# Minibinder substitutions against a putative TetR family regulator

The starting design is a helical, 71-residue minibinder that rests its second and third helices against a putative TetR family transcriptional regulator from Pseudomonadota. All structures and binding effects here are computed and would need experimental confirmation.

Target sequence: MTTTADDAGKRFSPKAIITREKILAAAMDLFYVNGYHATGVDRIIAHAHVSKGNFFHHFSNKAELAIAVLDWYKERAIRELGIRMPHETDTPAVELMNLLRGMARRSANYGGECDIRGCIFGNFALELSVENEEIRRRIQAAFDDFRSLIRGYLDRAVQLGALRNDWDLEVTSTVILSLVEGALLLDKTAQRPRDVLTVLDYIEGMLRDHAAPTA

Starting binder: MSEELLELLEALKNTDDHEEADNLGEEILEIIMNNFGDEAAALFLDFFSPKIKGHDTEKAFDAAIKYLEEN

A model of the two together, with the target as the first chain:
């Protein structure tokens, strides 16, 4: 499914696209502020300014909507960050740090609010992973995608000769993802962006320490 | 970019009425989909959704206008 067409390629009407966008944005706001369980469908409908009939035309239940919100948010975040993909850059280590800094900035300042609310994927992982298998699998797929993207930048950097190839890049990708998500959780508790900055500095230093010799 | 599209975008930016915003959004989106394609539609929707709670709506609006003026 794309922004303007379903999985069969049938184009949505402008009205349907607008209605769906309003529902997704409203659900994202409410899930992010209040959590999944505390957010009722009736509150989402009211917040989105849509009819109950139009809501159920697009989403059969809250779990289906939550999955769509995660996909919608990821695509929107990528567009807003303006990052180049691993194969599109000759400076992949720099682009990796731009990605990680962008993730941190978005998690600290979503919607212009003062409160630090963490990463929506991390928040949902903590709330829902044991009790909702479909949502768990979607979150797992999203984290696998993030890990693969991180790995892609590291692989590209090795391919270009910028980083040495004597370290385990799969392990490193997992460590980077874990440190960033962990730091966003800690900063949510502290209500200040201290630990994410520490982790980002550490990661940048680790990349520098693995720079390939200039011969 | 047509004068009509620019006028509609400015009207959408300035309205506080949800029904008017919906109607403008539908009209704008139809024009964009027919003339600029799916990437431009996605950028417009990034701006449209902040009426509720987006990130920096001014940046998203300015980016959408710039993209449409250049393509």
């Amino acid at each position: 499914m794309t922004t303007t067409a379903d999985d069969a390629g049938k184009r949505f009407s402008p009205k349907a696209i607008i209605t769906r966008e309003k529902i997704l944005a409203a659900a994202m706001d409410l899930f992010y502020v209040n959590g999944y369980h505390a957010t009722g469908v009736d509150r989402i409908i009211a917040h989105a300014h849509v009819s109950k009939g139009n809501f159920f035309h697009h989403f059969s239940n809250k779990a289906e909507l939550a999955i769509a919100v995660l996909d919608w948010y990821k695509e929107r975040a990528i567009r807003e960050l303006g990052i180049r993909m691993p194969h599109e850059t000759d400076t992949p280590a720099v682009e990796l740090m731009n990605l990680l800094r962008g993730m941190a900035r978005r998690s600290a300042n979503y919607g212009g609010e003062c409160d630090i609310r963490g990463c929506i994927f991390g928040n949902f992982a903590l709330e829902l992973s044991v009790e909702n298998e479909e949502i768990r699998r979607r979150i797992q797929a999203a984290f696998d995608d993030f890990r693969s993207l991180i790995r892609g930048y590291l692989d590209r950097a090795v391919q270009l000769g910028a980083l040495r190839n004597d370290w385990d890049l799969e392990v490193t990708s997992t460590v980077i993802l874990s440190l960033v998500e962990g730091a966003l959780l800690l900063d949510k508790t502290a209500q200040r962006p201290r630990d994410v900055l520490t982790v980002l500095d550490y990661i940048e230093g680790m990349l520098r320490d693995h720079a390939a010799p200039t011969a | 970019m047509s004068e009509e599209l620019l006028e509609l975008l400015e009207a959408l930016k300035n309205t506080d009425d949800h029904e008017e915003a919906d109607n403008l959004g539908e009209e704008i989106l139809e024009i964009i989909m027919n003339n600029f394609g799916d990437e431009a539609a996605a950028l417009f929707l990034d701006f449209f959704s902040p009426k509720i709670k987006g990130h920096d709506t001014e940046k998203a609006f300015d980016a959408a206008i710039k993209y449409l003026e250049e393509n």

Binder Leu29, Met33, Leu45 and Phe48 cover a nonpolar patch formed by target Pro14, Ile17 and Ile18. Around it, binder Asp22 forms a salt bridge with target Lys22, and binder Asp46 with target Arg76 and Arg79. Each variant is built on the best design so far, called the baseline, and compared with it.

## p.Glu26Arg

The predicted effect of p.Glu26Arg is that binding gets much weaker. Glu26, in binder helix 2, lies against target Pro14, Lys15 and Ile18, whereas the variant has no reliable placement. A positive charge beside target Lys15 is plausibly repelled.

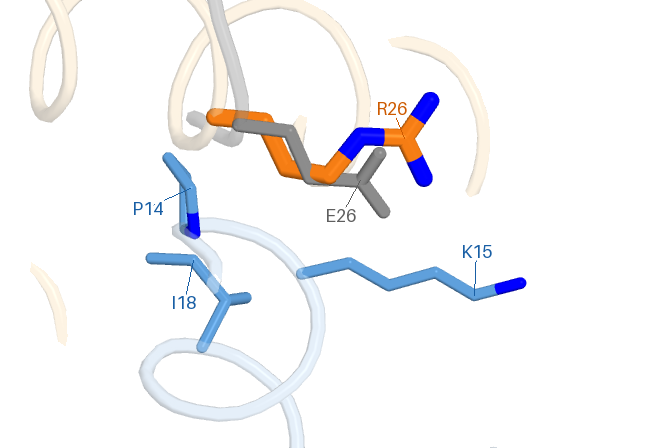
p.Glu26Arg near target Pro14, Lys15 and Ile18, with the old side chain gray, the new one orange and target residues blue. In every panel, a dashed line is a polar contact in that particular model; the text follows the consensus of the predictions, so the two can differ.

## p.Asp22His, p.Leu45Tyr and p.Phe48Trp

This variant is predicted to bind far less tightly than the baseline, and no dependable complex emerges. His22 gives up the acid that pairs with target Lys22. In helix 3, Tyr45 and Trp48 add bulk where the original residues fit against target Ile17, Glu21 and Ile18. Lost charge pairing or crowding could be responsible.

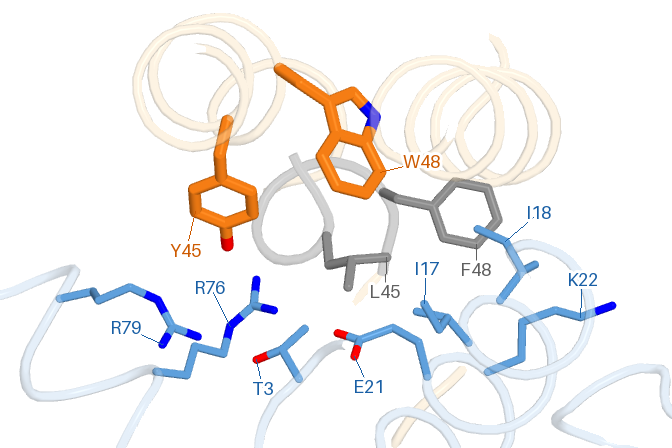
p.Leu45Tyr and p.Phe48Trp overlaid on the earlier pose, near target Ile17, Ile18, Glu21 and Lys22.

## p.Ile52Arg

Here p.Ile52Arg is examined, and predicted binding is greatly diminished. Ile52 in helix 3 rests on target Lys22. Arginine would put like charges together, which may be why the variant finds no convincing pose.

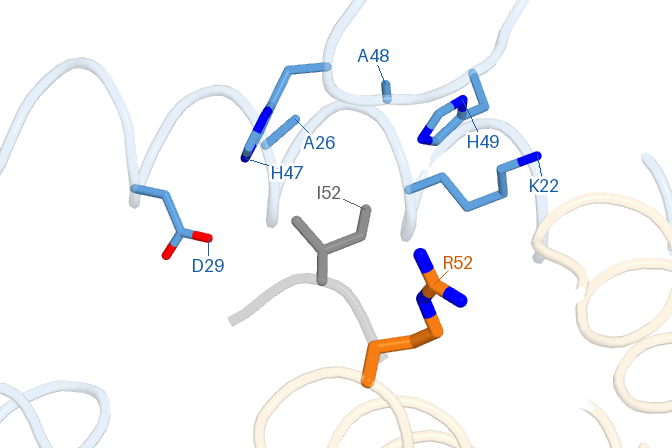
p.Ile52Arg overlaid on the earlier pose, near target Lys22, Ala26 and Asp29.

## p.Leu29Phe

With p.Leu29Phe, the binder likely ranks below the baseline. Leu29 in helix 2 touches target Pro14, Ile17 and Ile18, while phenylalanine trades Ile18 for Thr4. The pose shifts, and binder Met33 loses target Arg11 and Ile17. The ring seems too bulky for this spot.

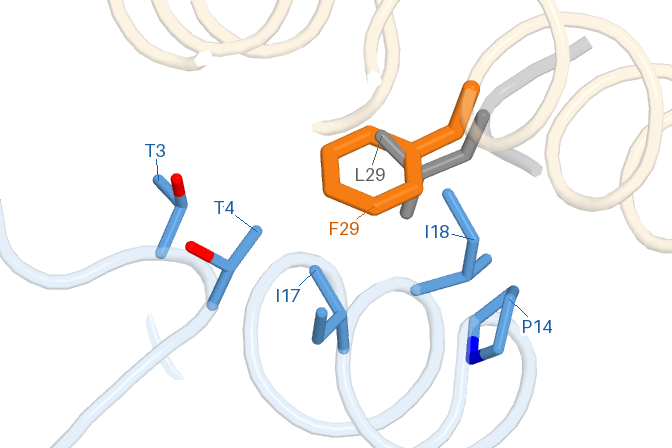
p.Leu29Phe with target Thr3, Thr4, Pro14, Ile17 and Ile18.

## p.Asp38Gln, p.His55Phe and p.Ala60Ser

The predicted effect of these substitutions is stronger binding. Loop residue His55 only grazes target Gly111, but Phe55 nestles against target Tyr73, Arg76 and Arg106, whose ring and long side chains suit a nonpolar partner. Gln38 in helix 3 moves a hydrogen bond from target Thr4 to Thr2, and Ser60 in helix 4 newly brushes target Arg76. Binder Pro50 and Ile52 gain target Ala25, and Ile52 also exchanges target Lys22 for Trp72.

This variant alone cannot apportion the credit. All three substitutions enter the baseline.

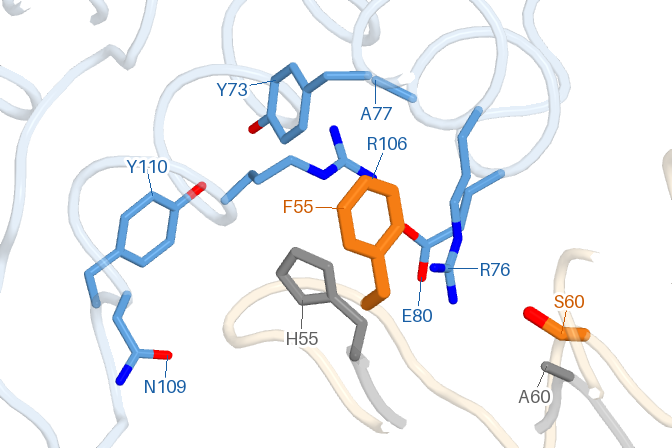
p.His55Phe and p.Ala60Ser with target residues including Tyr73, Arg76 and Arg106.

## p.Phe55His

The p.Phe55His variant is expected to bind less tightly than the baseline. The restored histidine touches target Gly111 instead of Tyr73, Arg76 and Arg106, and binder Gln38 loses target Thr2. This reversion isolates Phe55 as a contributor, probably through its larger, less polar ring.

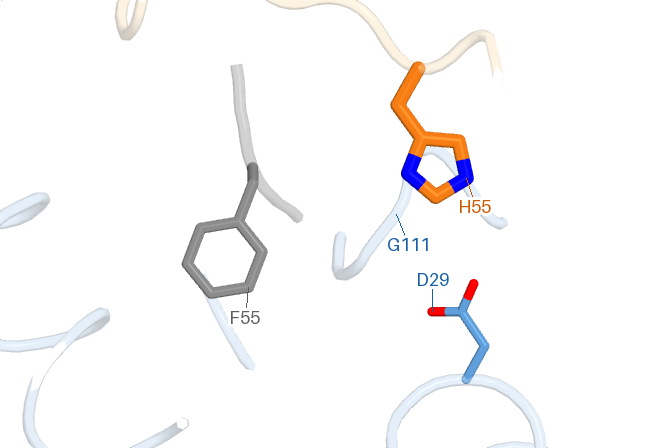
p.Phe55His near target Asp29 and Gly111, with the old binder overlaid on the new pose.

## p.Ala41Gln

Next is p.Ala41Gln, which sharply reduces predicted binding. Ala41 in helix 3 just reaches target Thr3 and Thr4, and the variant cannot be placed with confidence. There may be room only for a small side chain.

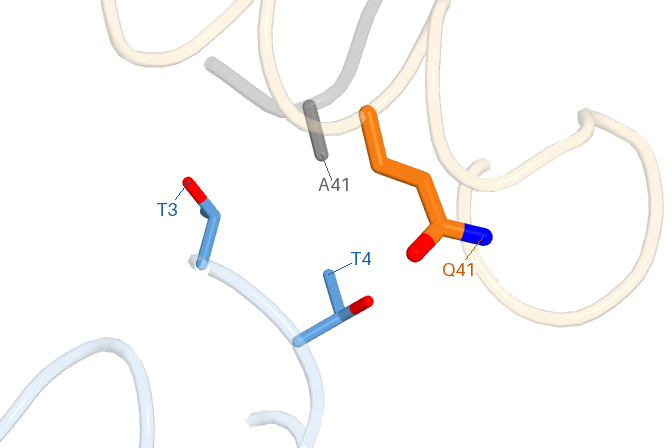
p.Ala41Gln overlaid on the earlier pose, beside target Thr3 and Thr4.

## p.Asp22Ser, p.Glu26Asp and p.Leu29Ala

With these substitutions, the binder likely ranks far below the baseline, and its position is unresolved. All three shorten helix 2 side chains. Ser22 cannot form the salt bridge to target Lys22, Asp26 has less reach toward target Lys15, and Ala29 offers little to the nonpolar patch. Their separate costs are unknown.

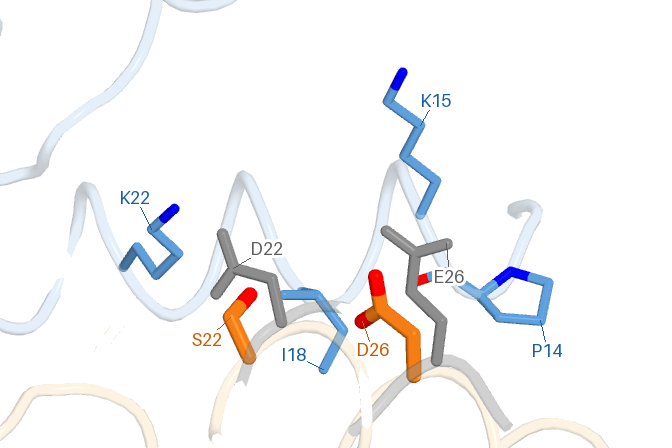
p.Glu26Asp and p.Asp22Ser overlaid on the earlier pose, near target Pro14, Lys15, Ile18 and Lys22.

## p.Phe55Thr

The expected effect of p.Phe55Thr is much weaker binding. Threonine makes no lasting target contact, apparently being too short to replace the ring against target Tyr73, Arg76 and Arg106. Binder Ile52 also loses target Ala25 and Trp72, and binder Ser49 loses its hydrogen bond to target Glu21.

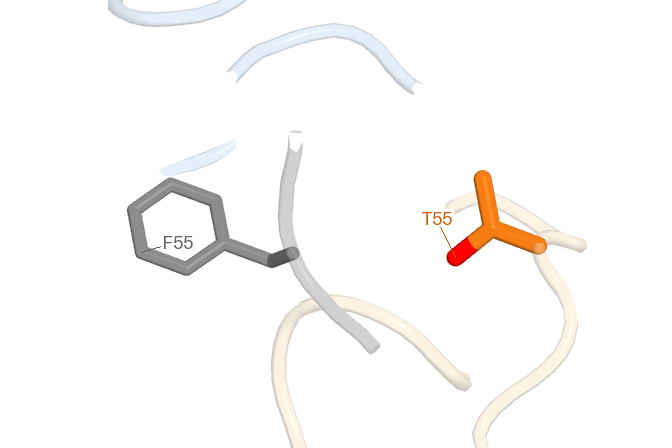
p.Phe55Thr with the old binder overlaid on the new pose and no target residue close enough to draw.

## p.Ser49Asp, p.Gly54Asn and p.Phe55Lys

The modelled complex is much less tight than the baseline's, with no trustworthy pose. Asp49 puts an acid where serine hydrogen-bonds to target Glu21. Asn54 replaces a flexible glycine whose backbone bonds to target Arg106, and Lys55 brings positive charge to a site lined by target arginines. Any of these could contribute.

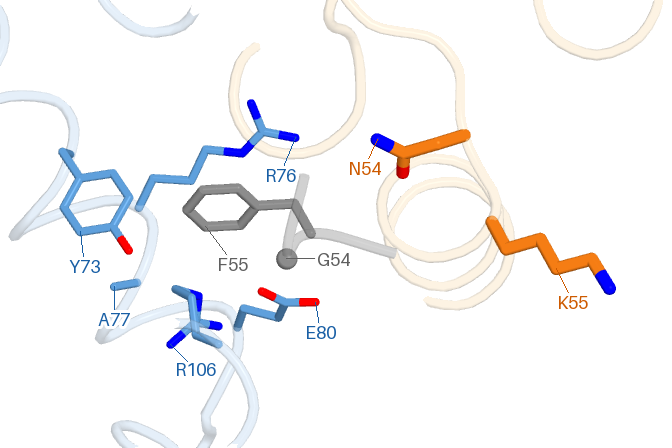
p.Phe55Lys and p.Gly54Asn overlaid on the earlier pose, near target Tyr73, Arg76 and Arg106.

## p.Asp56Glu

Here p.Asp56Glu is examined, and computed binding is diminished. Loop residue Asp56 makes a backbone hydrogen bond with target Glu80, whereas Glu56 has no persistent contact. The pose shifts, taking binder Pro50 off target Ala25 and binder Ile52 off target Trp72, though other contacts form. The longer side chain may unsettle the loop.

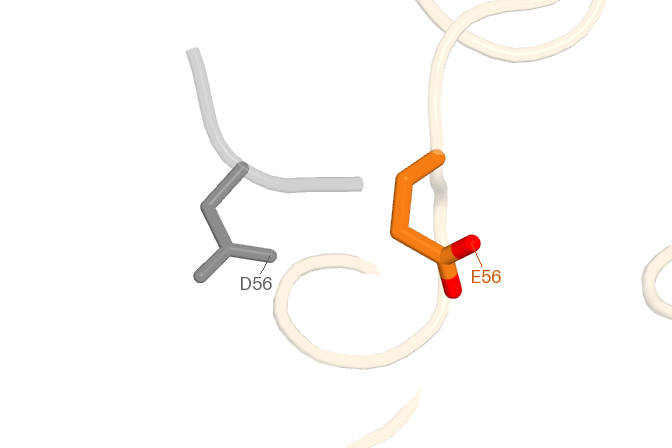
p.Asp56Glu with the old binder overlaid on the new pose and no target residue within drawing range.

## p.Gln38Asp

With p.Gln38Asp, the binder likely ranks above the baseline. Gln38 hydrogen-bonds only to target Thr2. The restored aspartate bonds to target Thr2 and Thr4 and to the backbone of Thr3 and Thr4. A compact carboxylate appears well suited to gathering the hydroxyls and amides of this N-terminal stretch. Asp38 joins Phe55 and Ser60 in the baseline.

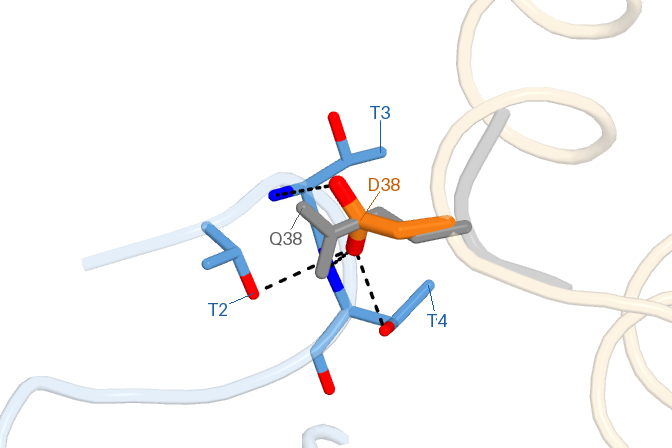
p.Gln38Asp with target Thr2, Thr3 and Thr4.

## p.Glu26Arg with Phe55 and Ser60

On this baseline, the predicted effect of p.Glu26Arg is far weaker binding. Glu26 sits against target Pro14 and Lys15, and arginine again leaves the pose uncertain, consistent with charge repulsion.

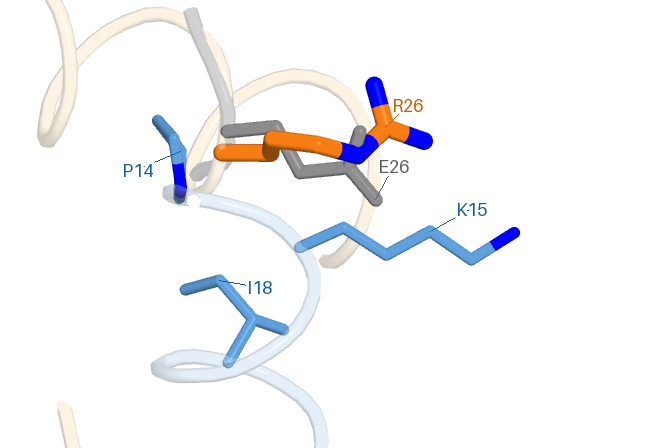
p.Glu26Arg overlaid on the earlier pose, near target Pro14, Lys15 and Ile18.

## p.Gly25Val, p.Leu45Lys and p.Ser49Glu

This variant is predicted to bind much less tightly than the baseline and has no credible placement. Val25 adds bulk where glycine in helix 2 skims target Ile18. Lys45 brings charge against target Ile17, and Glu49 faces the like-charged target Glu21. These possible causes cannot be separated.

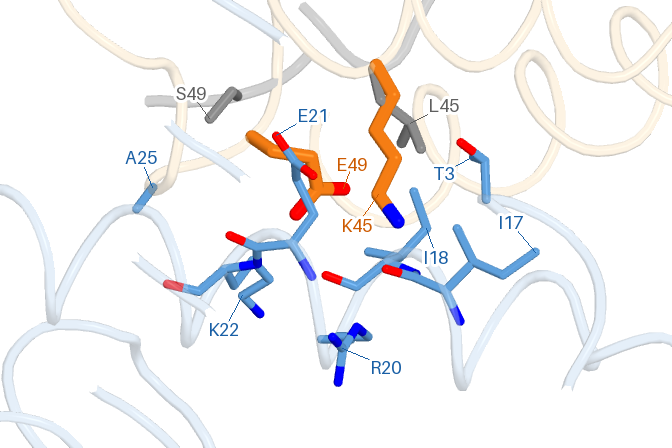
p.Ser49Glu and p.Leu45Lys overlaid on the earlier pose, near target Ile17, Arg20 and Glu21.

## p.Leu29Phe, p.Met33Tyr and p.Phe55Tyr

Taken together, these substitutions greatly diminish predicted binding, and no reliable pose results. Phe29 is already predicted to be unfavorable alone. Tyr33 sets a rigid ring where flexible methionine fits among target Thr4, Arg11 and Ile17. Tyr55 adds a hydroxyl where phenylalanine meets target Tyr73, Arg76, Ala77, Glu80 and Arg106. Crowding is plausible, but neither tyrosine is tested alone.

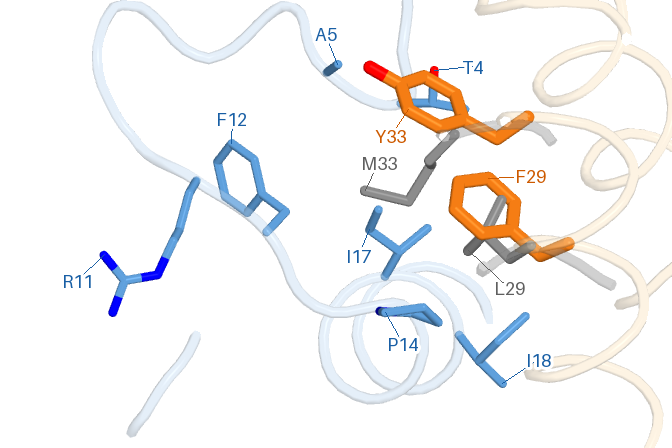
p.Leu29Phe and p.Met33Tyr with target residues including Thr4, Arg11, Pro14 and Ile17.

## p.Leu43Gln

With p.Leu43Gln, the binder likely ranks far below the baseline. Both side chains at this helix 3 position only graze target Arg79, so direct contacts do not explain the result. The pose shifts, and binder Pro50 and Ile52 lose target Ala25, with Ile52 also leaving Trp72. Leucine may support the binder's own fold.

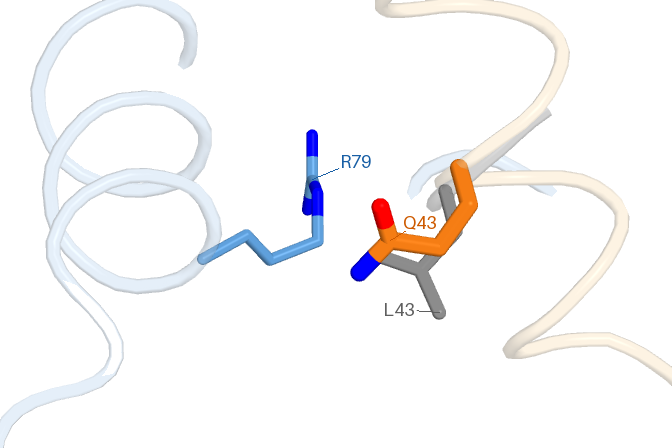
p.Leu43Gln beside target Arg79.

## p.Asp56Glu with Asp38

The computed effect of p.Asp56Glu here is much weaker binding. Asp56 has only a faint contact with target Glu80, and Glu56 holds none steadily. Binder Phe55 loses target Ala77 and binder Pro50 loses target Ala25, again suggesting an indirect effect through the loop.

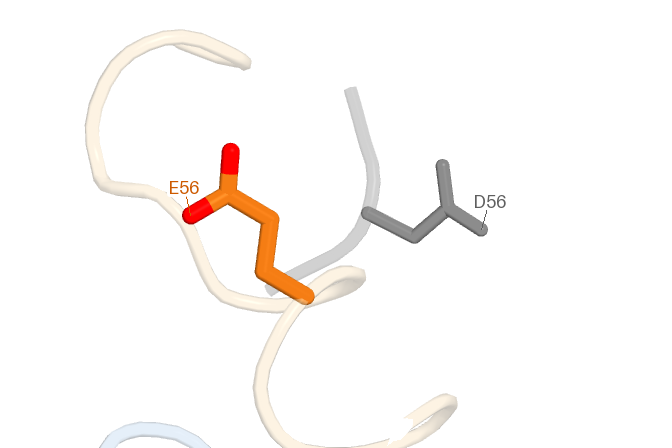
p.Asp56Glu with the old binder overlaid on the new pose and no target residue near enough to show.

## p.Pro50Asp

The p.Pro50Asp variant is predicted to bind more tightly than the baseline. Pro50 in helix 3 rests on target Ala25, whereas Asp50 forms a salt bridge with target Arg76. Binder Phe48, Ile52 and Lys53 gain target Glu21, Lys22 and Ala25, respectively, although some contacts go, including the hydrogen bond from binder Ser49 to target Glu21. The new charge pair probably helps, and removing proline may also ease the helix. Asp50 is carried forward.

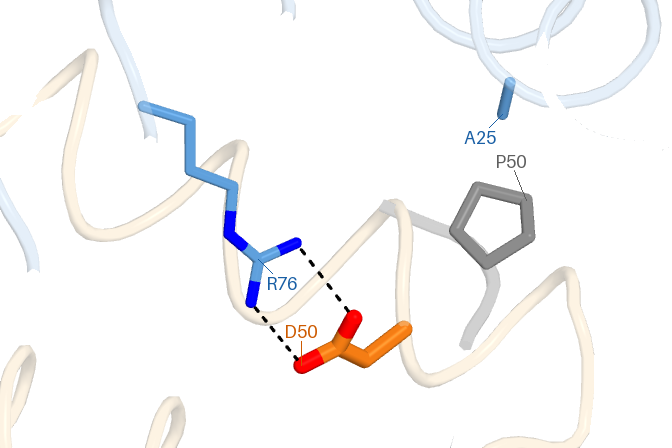
p.Pro50Asp with target Ala25 and Arg76.

## The final design

The best design overall differs from the start by p.Pro50Asp, p.His55Phe and p.Ala60Ser. Its predicted binding is far better than the starting design's, and its interface is modelled with confidence. Phe55 now lies against target Tyr110 and Gly111, so its partners vary between models. The contribution of Ser60 is never isolated.

Final binder: MSEELLELLEALKNTDDHEEADNLGEEILEIIMNNFGDEAAALFLDFFSDKIKGFDTEKSFDAAIKYLEEN

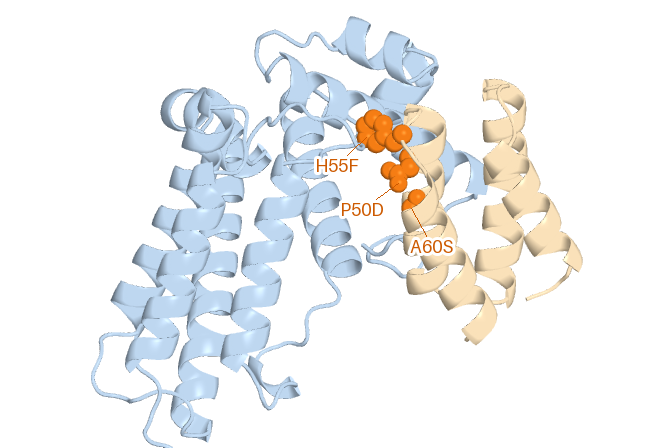
The final complex, with the target pale blue, the binder pale orange and side chains that differ from the start as orange spheres.

## What the target wants

The predictions favor a close-fitting nonpolar center, with binder Leu29, Met33, Leu45 and Phe48 over target Pro14, Ile17 and Ile18. Ile52 continues this surface against target Lys22, and loop position 55 does better with phenylalanine than with histidine or threonine.

Around that center, the models favor acids facing the target's basic residues: binder Asp22 at Lys22, Glu26 at Lys15, Asp46 at Arg76 and Arg79, and Asp50 at Arg76. Binder Asp38 holds the target's N-terminal threonines, and binder Lys53 pairs with target Asp29.

The predictions disfavor arginine at binder positions 26 and 52, phenylalanine at 29, glutamine at 41 or 43, and glutamate at 56. Acids at binder position 49, beside target Glu21, also look risky, though that evidence comes only from combined substitutions.